Mutating a helical minibinder against the pilus assembly protein PilZ

Target, PilZ from Desulfuromonadales (possibly a single domain of the protein): MSTETLARTAARRRYLPSPLLVLRSASPAHGRVFFGYARNISRSGLYISTVNPRQPGSRFHLEVPIPPLGRCVSCVCEVVWKRDFSPACPYDPGMGMKFIDLDEDIARIIDGWVIQQEMVSAES

Starting binder, 93 residues: NRRLRRVLRLQGRIIKEFIELAEEYERRGGGSRLIREYIRRLRELERKNRDYRRRVRSMSEEEQMRIYEELKKEQDEMGQELLEEIREIEERQ

Here is the predicted structure of the unmutated complex.
């Protein structure tokens, strides 16, 4: 694996300058519920900031905002890790989530959008 | 502590999201006395959050963490109660 490929993999998420609302669906028949704010996204998952992060392994049906599509998609997401507030931690509390059933075409769109930003930033 | 103040700002934004949800539900004709009560309680929690953000630097670290945990618990409890009440109203309709 080339050094350039490794560097692109390490930076293969895109930070969202304005947090995007993530809603949870409890069931098909009921309303959507605040879940957190997406702060970055990749083809494989997203980081969601909130003050009450959920336990790793928990799964939720989320309405995930997909910026390059200009719309949300329904996706089952799983908490991979959480971060509670502590005085020594420089980051907001929240959780890293992975997509369980995201359409591969949508994942490719996200990845292309992420790579686009990296190429534009490098040329500046 | 600037990190705690930042997290309290995050919490304040989340409380506002719950207020907006409850207010939208009330506007759509779901305005039971219970929904209006939750809106009042959430606004009170928002004021408490702002007050703590102003005073946090005058508190000990132990007091800061106690207040943060208290606000966090109150927000979670009120959020869950609001969502359950909305669910019950929708089921009756």
């Amino acid at each position: 694996m080339s050094t350039e490929t490794l560097a692109r993999t390490a930076a293969r998420r895109r930070y969202l300058p304005s947090p995007l609302l993530v809603l949870r669906s409890a069931s098909p028949a009921h309303g959507r519920v605040f879940f957190g704010y997406a702060r970055n996204i990749s083809r494989s998952g997203l980081y969601i900031s909130t003050v009450n992060p959920r336990q790793p392994g928990s799964r939720f049906h989320l309405e995930v905002p997909i910026p390059p599509l200009g719309r949300c998609v329904s996706c089952v997401c799983e908490v991979v890790w959480k971060r509670d507030f502590s005085p020594a931690c420089p980051y907001d509390p929240g959780m890293g989530m992975k997509f369980i059933d995201l359409d591969e075409d949508i994942a490719r769109i996200i990845d292309g959008w992420v790579i686009q930003q990296e190429m534009v930033s490098a040329e500046s | 502590n600037r990190r705690l103040r930042r997290v309290l700002r995050l919490q304040g934004r989340i409380i506002k999201e719950f207020i907006e949800l409850a207010e939208e539900y009330e506007r759509r004709g779901g305005g039971s006395r219970l929904i209006r009560e939750y809106i009042r309680r959430l606004r009170e929690l928002e004021r408490k959050n702002r007050d703590y953000r102003r005073r946090v630097r005058s508190m000990s670290e132990e007091e800061q963490m106690r207040i943060y945990e208290e606000l966090k618990k109150e927000q979670d409890e009120m959020g869950q109660e609001l969502l359950e009440e909305i669910r019950e109203i929708e089921e009756r309709q």

The site combines a strand surface, including the target's Val33, Phe34 and Tyr37, with loops carrying Thr50 to Asn52 and Phe85 to Pro93. The binder meets it with its first and third helices. All structures and binding changes here are computed, and none has been checked by experiment. Each step mutates the best binder so far, called the template, and is compared with it.

Step 1. K72M is predicted to weaken binding. The binder's Lys72, on helix 3, lies against the target's Val51 and Asn52, with Asp84 nearby. Methionine offers a similar reach without the charge, and the variant has no reliable docking position, so the amino group may matter.

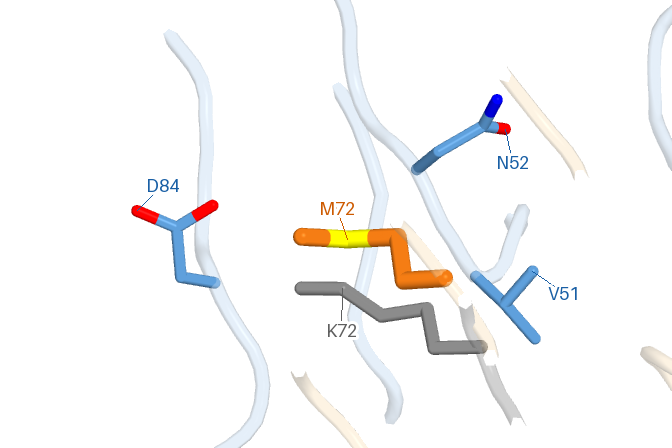
K72M beside the target's Val51, Asn52 and Asp84, with the old side chain gray, the new one orange and target residues blue. These views use one predicted model apiece and draw its polar contacts as dashes; the text goes by what most predictions agree on, which may be fewer bonds.

Step 2. With K72A, predicted affinity decreases. Alanine removes both the charge and most of the chain that rests on the target's Val51 and Asn52. The placement of this variant is uncertain, so the two losses cannot be separated.

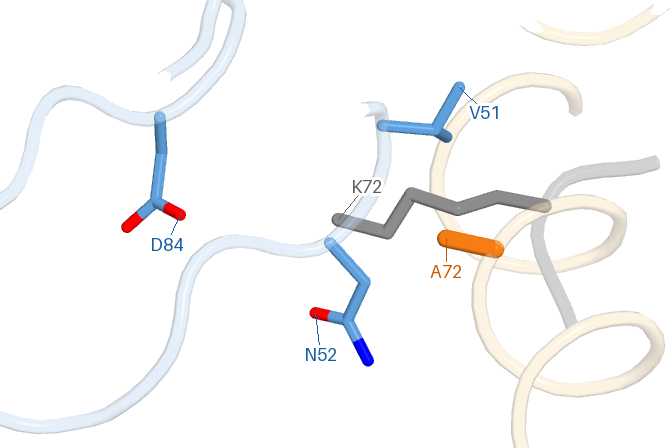
K72A with the target's Val51, Asn52 and Asp84.

Step 3. K72Y ranks far worse, and no dependable complex emerges. Neutral side chains that are long, short or aromatic have now all fallen behind lysine, which suggests that this polar edge of the target prefers a flexible, positively charged partner. The starting binder remains the template.

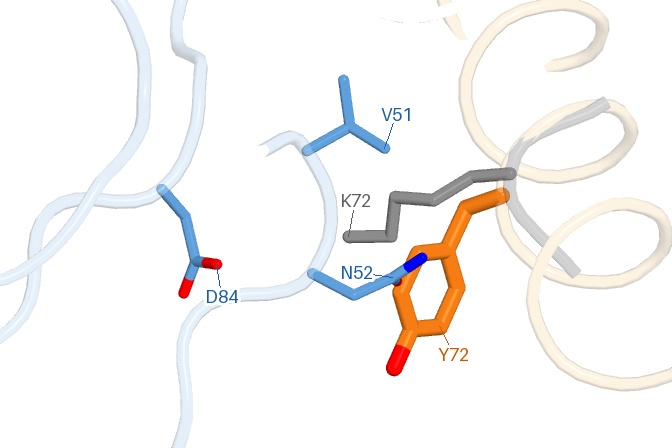
The K72Y variant overlaid on the template's pose, near the target's Val51, Asn52 and Asp84.

Step 4. Predicted binding is weaker with L10T. The binder's Leu10, on helix 1, nestles against the target's Tyr37, Thr50 and Val51. Threonine is shorter, more polar and less suited to a helix, so it probably fills this spot poorly, although the model cannot place the variant with confidence.

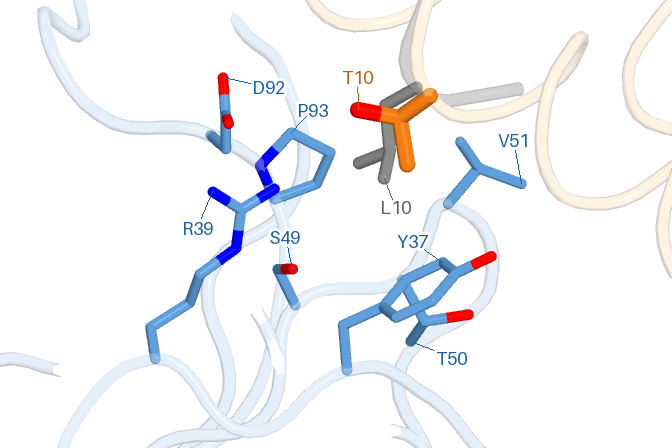
The L10T variant superimposed on the template's pose, with target residues including Tyr37, Thr50 and Val51.

Step 5. N1D is predicted to strengthen binding greatly and becomes the template. The binder's Asn1 only grazes the target's Pro87, and Asp1 makes no lasting contact. The gains lie elsewhere: the binder's Val7 now meets the target's Val51, its Glu61 rests on Pro87, and its Tyr68 hydrogen-bonds to Asp84. An aspartate just ahead of a helix can cap it and complement its dipole, so a steadier helix 1 is a plausible, unproven explanation.

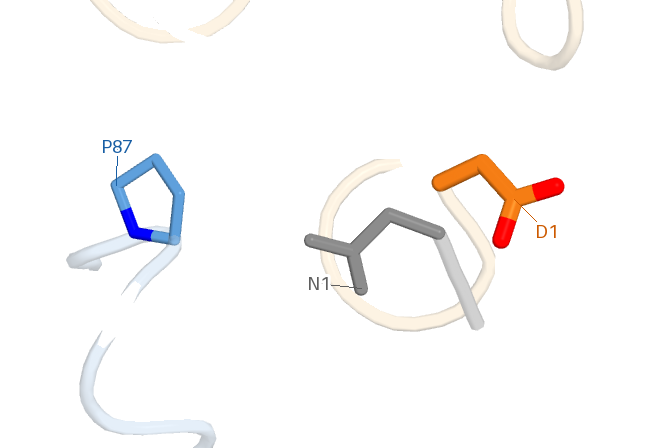
N1D beside the target's Pro87.

Step 6. L71Y sharply lowers predicted affinity. The binder's Leu71, on helix 3, makes only glancing contact with the target's Val51, and the tyrosine variant has no trustworthy pose. Such a light contact explains little, but the larger ring may crowd the interface or the binder's own helices.

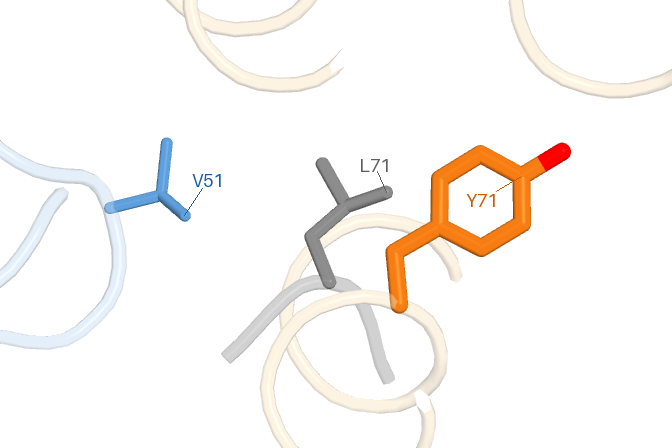
L71Y next to the target's Val51.

Step 7. R87A ranks worse. The binder's Arg87, late in helix 3, has no persistent target contact, and alanine just brushes the target's His30. Elsewhere the binder's Ile14 and Asp76 gain packing on the target's Thr50 and Asn52, respectively, but its Val7 and Tyr68 lose contacts with Val51 and its Glu17 leaves Leu21. The effect appears to be indirect.

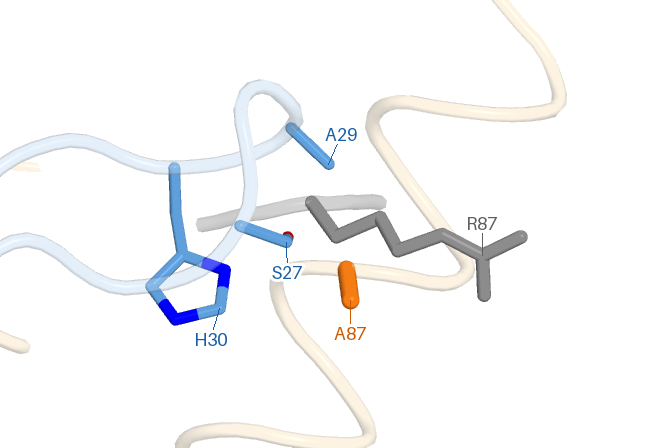
R87A with the target's Ser27, Ala29 and His30.

Step 8. Predicted binding is much weaker with R6M. The binder's Arg6, on helix 1, forms a salt bridge with the target's Asp92 and a hydrogen bond to the backbone of Pro90. Methionine can replace neither, which probably explains why the variant finds no convincing position.

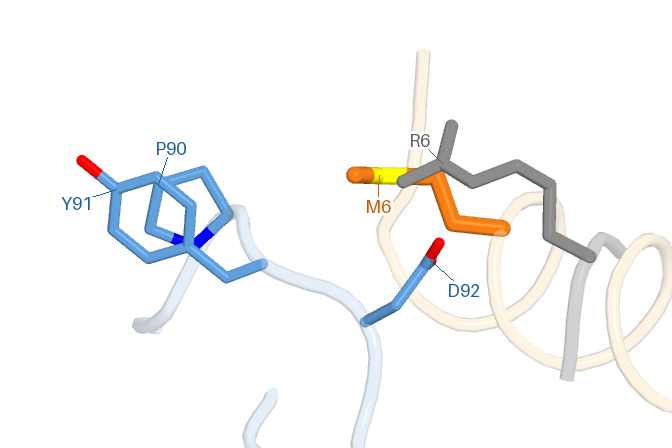
R6M facing the target's Pro90, Tyr91 and Asp92.

Step 9. V7I is predicted to weaken binding severely. The binder's Val7 sits among the target's Val51, Phe85 and Pro93. Isoleucine is just as hydrophobic and only one carbon larger, yet the complex becomes uncertain, suggesting a pocket with no room to spare.

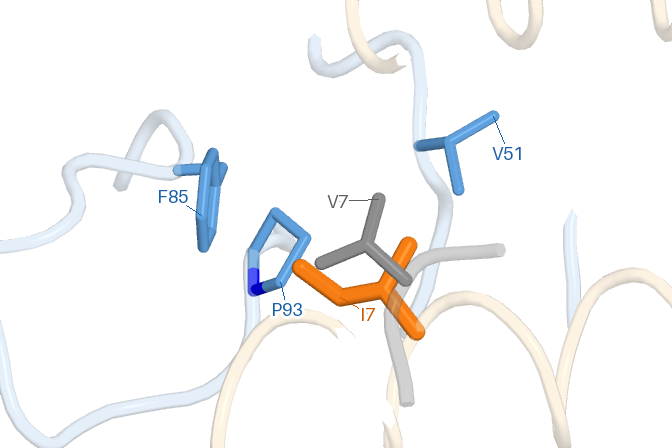
V7I among the target's Val51, Phe85 and Pro93.

Step 10. With Q75M, predicted affinity decreases steeply. The binder's Gln75, on helix 3, hydrogen-bonds to the target's Thr50 and to the backbone of Val51 and Asn52, and also packs against Asn52. Methionine yields no reliable pose, presumably because it cannot satisfy the loop's polar groups as an amide does.

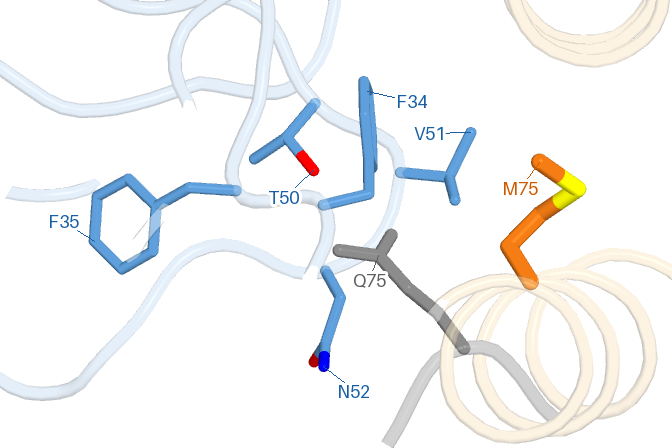
Q75M with the target's Phe34, Phe35, Thr50, Val51 and Asn52.

Step 11. K72H ranks far worse. In the current template, the binder's Lys72 forms a salt bridge with the target's Asp84 as well as lying on Val51 and Asn52. Histidine is shorter and mostly uncharged at neutral pH, and its variant cannot be placed securely. Like the earlier replacements, it points to a need for both reach and charge.

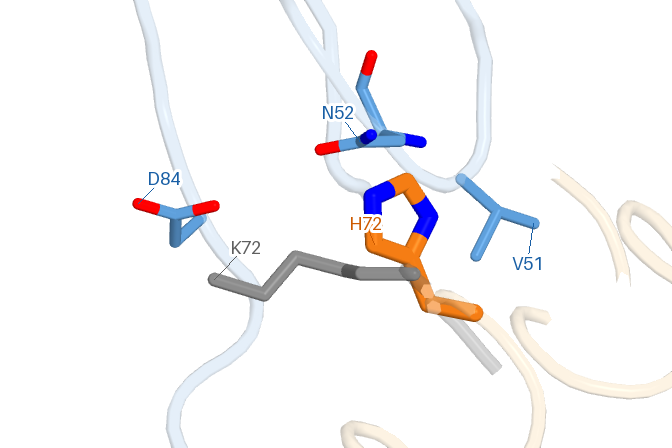
The K72H variant overlaid on the template's pose, near the target's Val51, Asn52 and Asp84.

Step 12. L10F makes predicted binding much weaker. A rigid ring replaces the leucine that fits against the target's Tyr37, Thr50 and Val51, and the docking becomes unreliable. Taken with threonine, this suggests that the spot selects for shape as well as hydrophobicity.

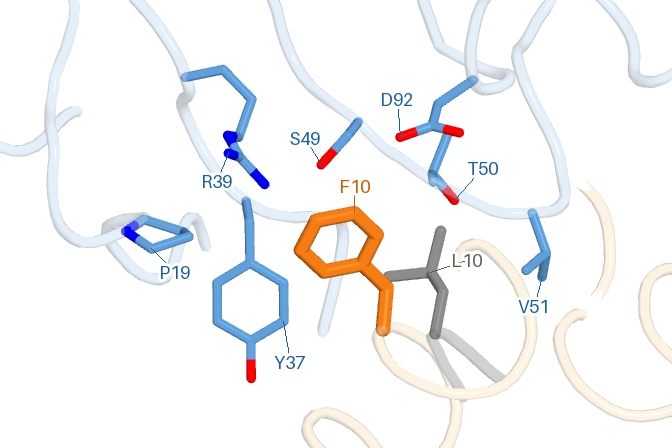
L10F surrounded by target residues including Tyr37, Ser49, Thr50 and Val51.

Step 13. L4A brings a large decrease in predicted affinity. Alanine on helix 1 still touches the target's Phe85, as leucine does, but the binder's Val7 loses the target's Val51 and its Leu83 loses Ala26. The larger side chain may help seat the whole binder.

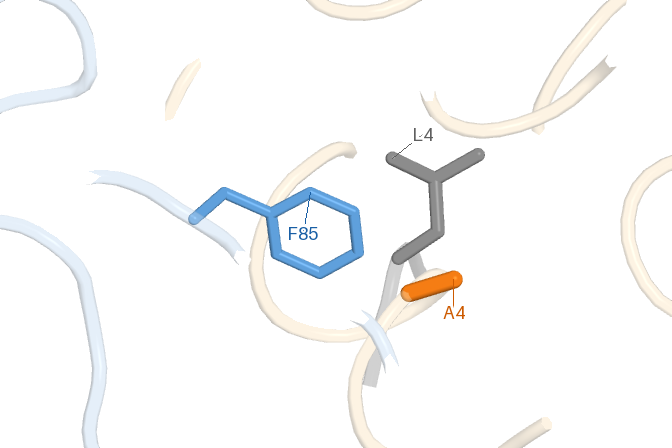
L4A against the target's Phe85.

Step 14. L10M is predicted to weaken binding substantially. Methionine keeps the target's Thr50 and Val51 but trades Tyr37 for Ser49, and the binder's Arg13 also comes away from Tyr37. Even a hydrophobic side chain of similar size seems unable to match leucine's branched fit.

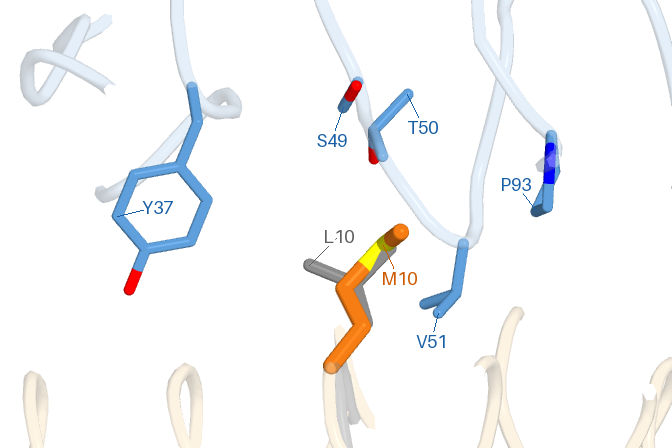
L10M with the target's Tyr37, Ser49, Thr50, Val51 and Pro93.

Step 15. D76R ranks far worse. The binder's Asp76, on helix 3, pairs with the target's Arg54, whereas arginine loses this salt bridge and only skims Asn52. The binder's Val7 and Gln75 lose contacts with the target's Val51, its Tyr68 loses the bond to Asp84, and its Arg13 approaches the like-charged Arg39. Reversing the charge near the target's Arg54 may unsettle the wider interface.

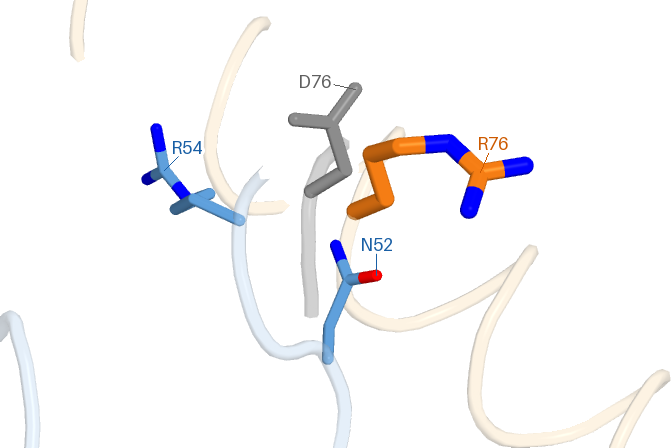
D76R near the target's Asn52 and Arg54.

Step 16. Predicted affinity decreases markedly with Q11I. Isoleucine on helix 1 packs against the target's Val51 just as glutamine does, and the binder's Asp76 gains Asn52. However, the binder's Ile14 leaves Val51, its Tyr68 loses a hydrogen bond to that residue's backbone, and its Glu17 loses one to Tyr37. Branching close to the helix backbone may displace these neighbors.

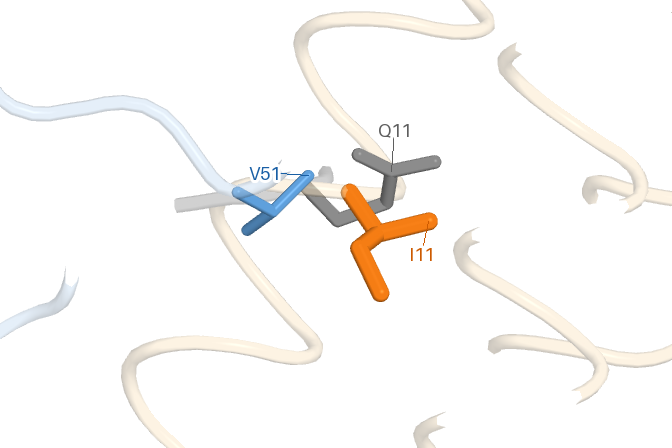
Q11I beside the target's Val51.

Step 17. F18A leaves predicted binding about the same, and the template is kept. The binder's Phe18, on helix 1, lies on the target's Phe34. Alanine gives up that contact, and the hydrogen bond from the binder's Glu17 to the target's Tyr37 goes too. Neither appears essential here.

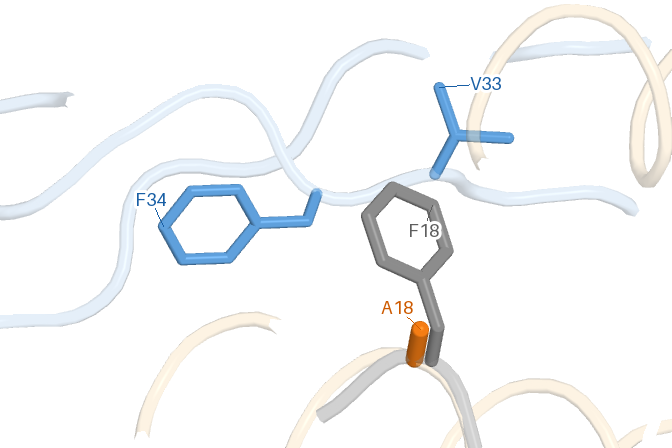
F18A with the target's Val33 and Phe34.

Step 18. Predicted binding is stronger with Q80N, which joins N1D in the template. Neither amide at this helix 3 position stays in contact with the target. The binder's Arg3 gains packing on the target's Phe85, while its Asp76 loses the salt bridge to Arg54. These shifts do not clearly explain the gain, but they suggest that the lost bridge is not the whole story of D76R.

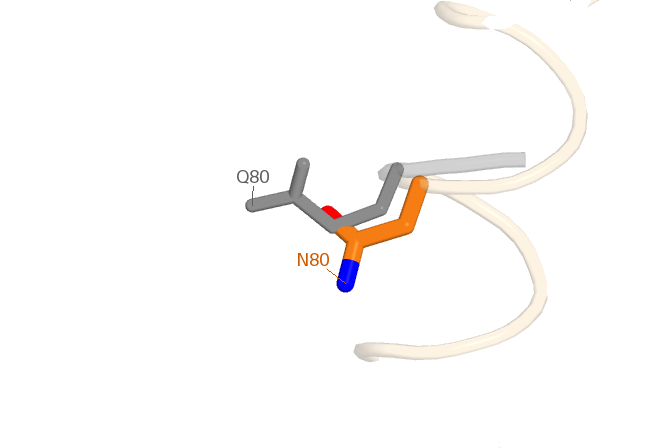
Q80N, with no target residue close enough to be drawn.

Step 19. E69Y is predicted to weaken binding greatly. The binder's Glu69, on helix 3, has no sustained contact with the target, yet the tyrosine variant lacks a credible pose. The contacts offer no explanation, and the mutation is not kept.

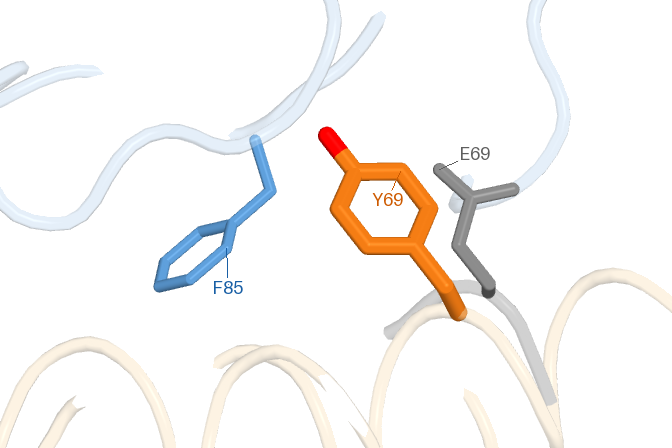
E69Y near the target's Phe85.

The best design overall is N1D/Q80N, which ranks far better than the start and has a confidently predicted interface.

Final binder: DRRLRRVLRLQGRIIKEFIELAEEYERRGGGSRLIREYIRRLRELERKNRDYRRRVRSMSEEEQMRIYEELKKEQDEMGNELLEEIREIEERQ

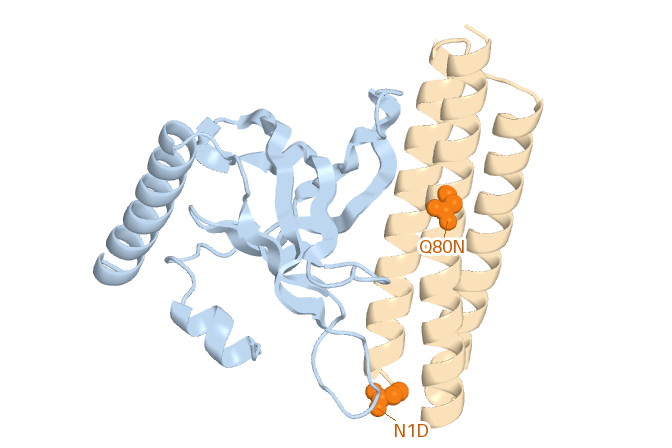
The final complex, with the target pale blue, the binder pale orange and the mutated side chains as orange spheres.

Against this target, the predictions favor a closely fitted hydrophobic center. On helix 1, they prefer leucine at 4 on the target's Phe85, valine at 7 among Val51, Phe85 and Pro93, and leucine at 10 against Tyr37, Thr50 and Val51. Glutamine at 11 suits the target's Val51 better than isoleucine does, while the binder's aromatic ring at 18 appears dispensable.

Around that center, they favor specific polar partners: the binder's Arg6 for the target's Asp92, Lys72 for Asp84, and Gln75 for the Thr50 to Asn52 loop. The binder's Asp76, which finally hydrogen-bonds to the target's Asn52, is preferred over arginine. The binder's Tyr68 also links the target's Val51, Asp84 and Phe85, though it is never mutated.

The changes to avoid, by these predictions, are resizing the central side chains, swapping the polar partners for hydrophobic ones, placing tyrosine at binder positions 69, 71 or 72, and trimming the binder's Arg87 to alanine. Both favored mutations, aspartate at 1 and asparagine at 80, make no steady target contact, so positions outside the interface deserve attention too.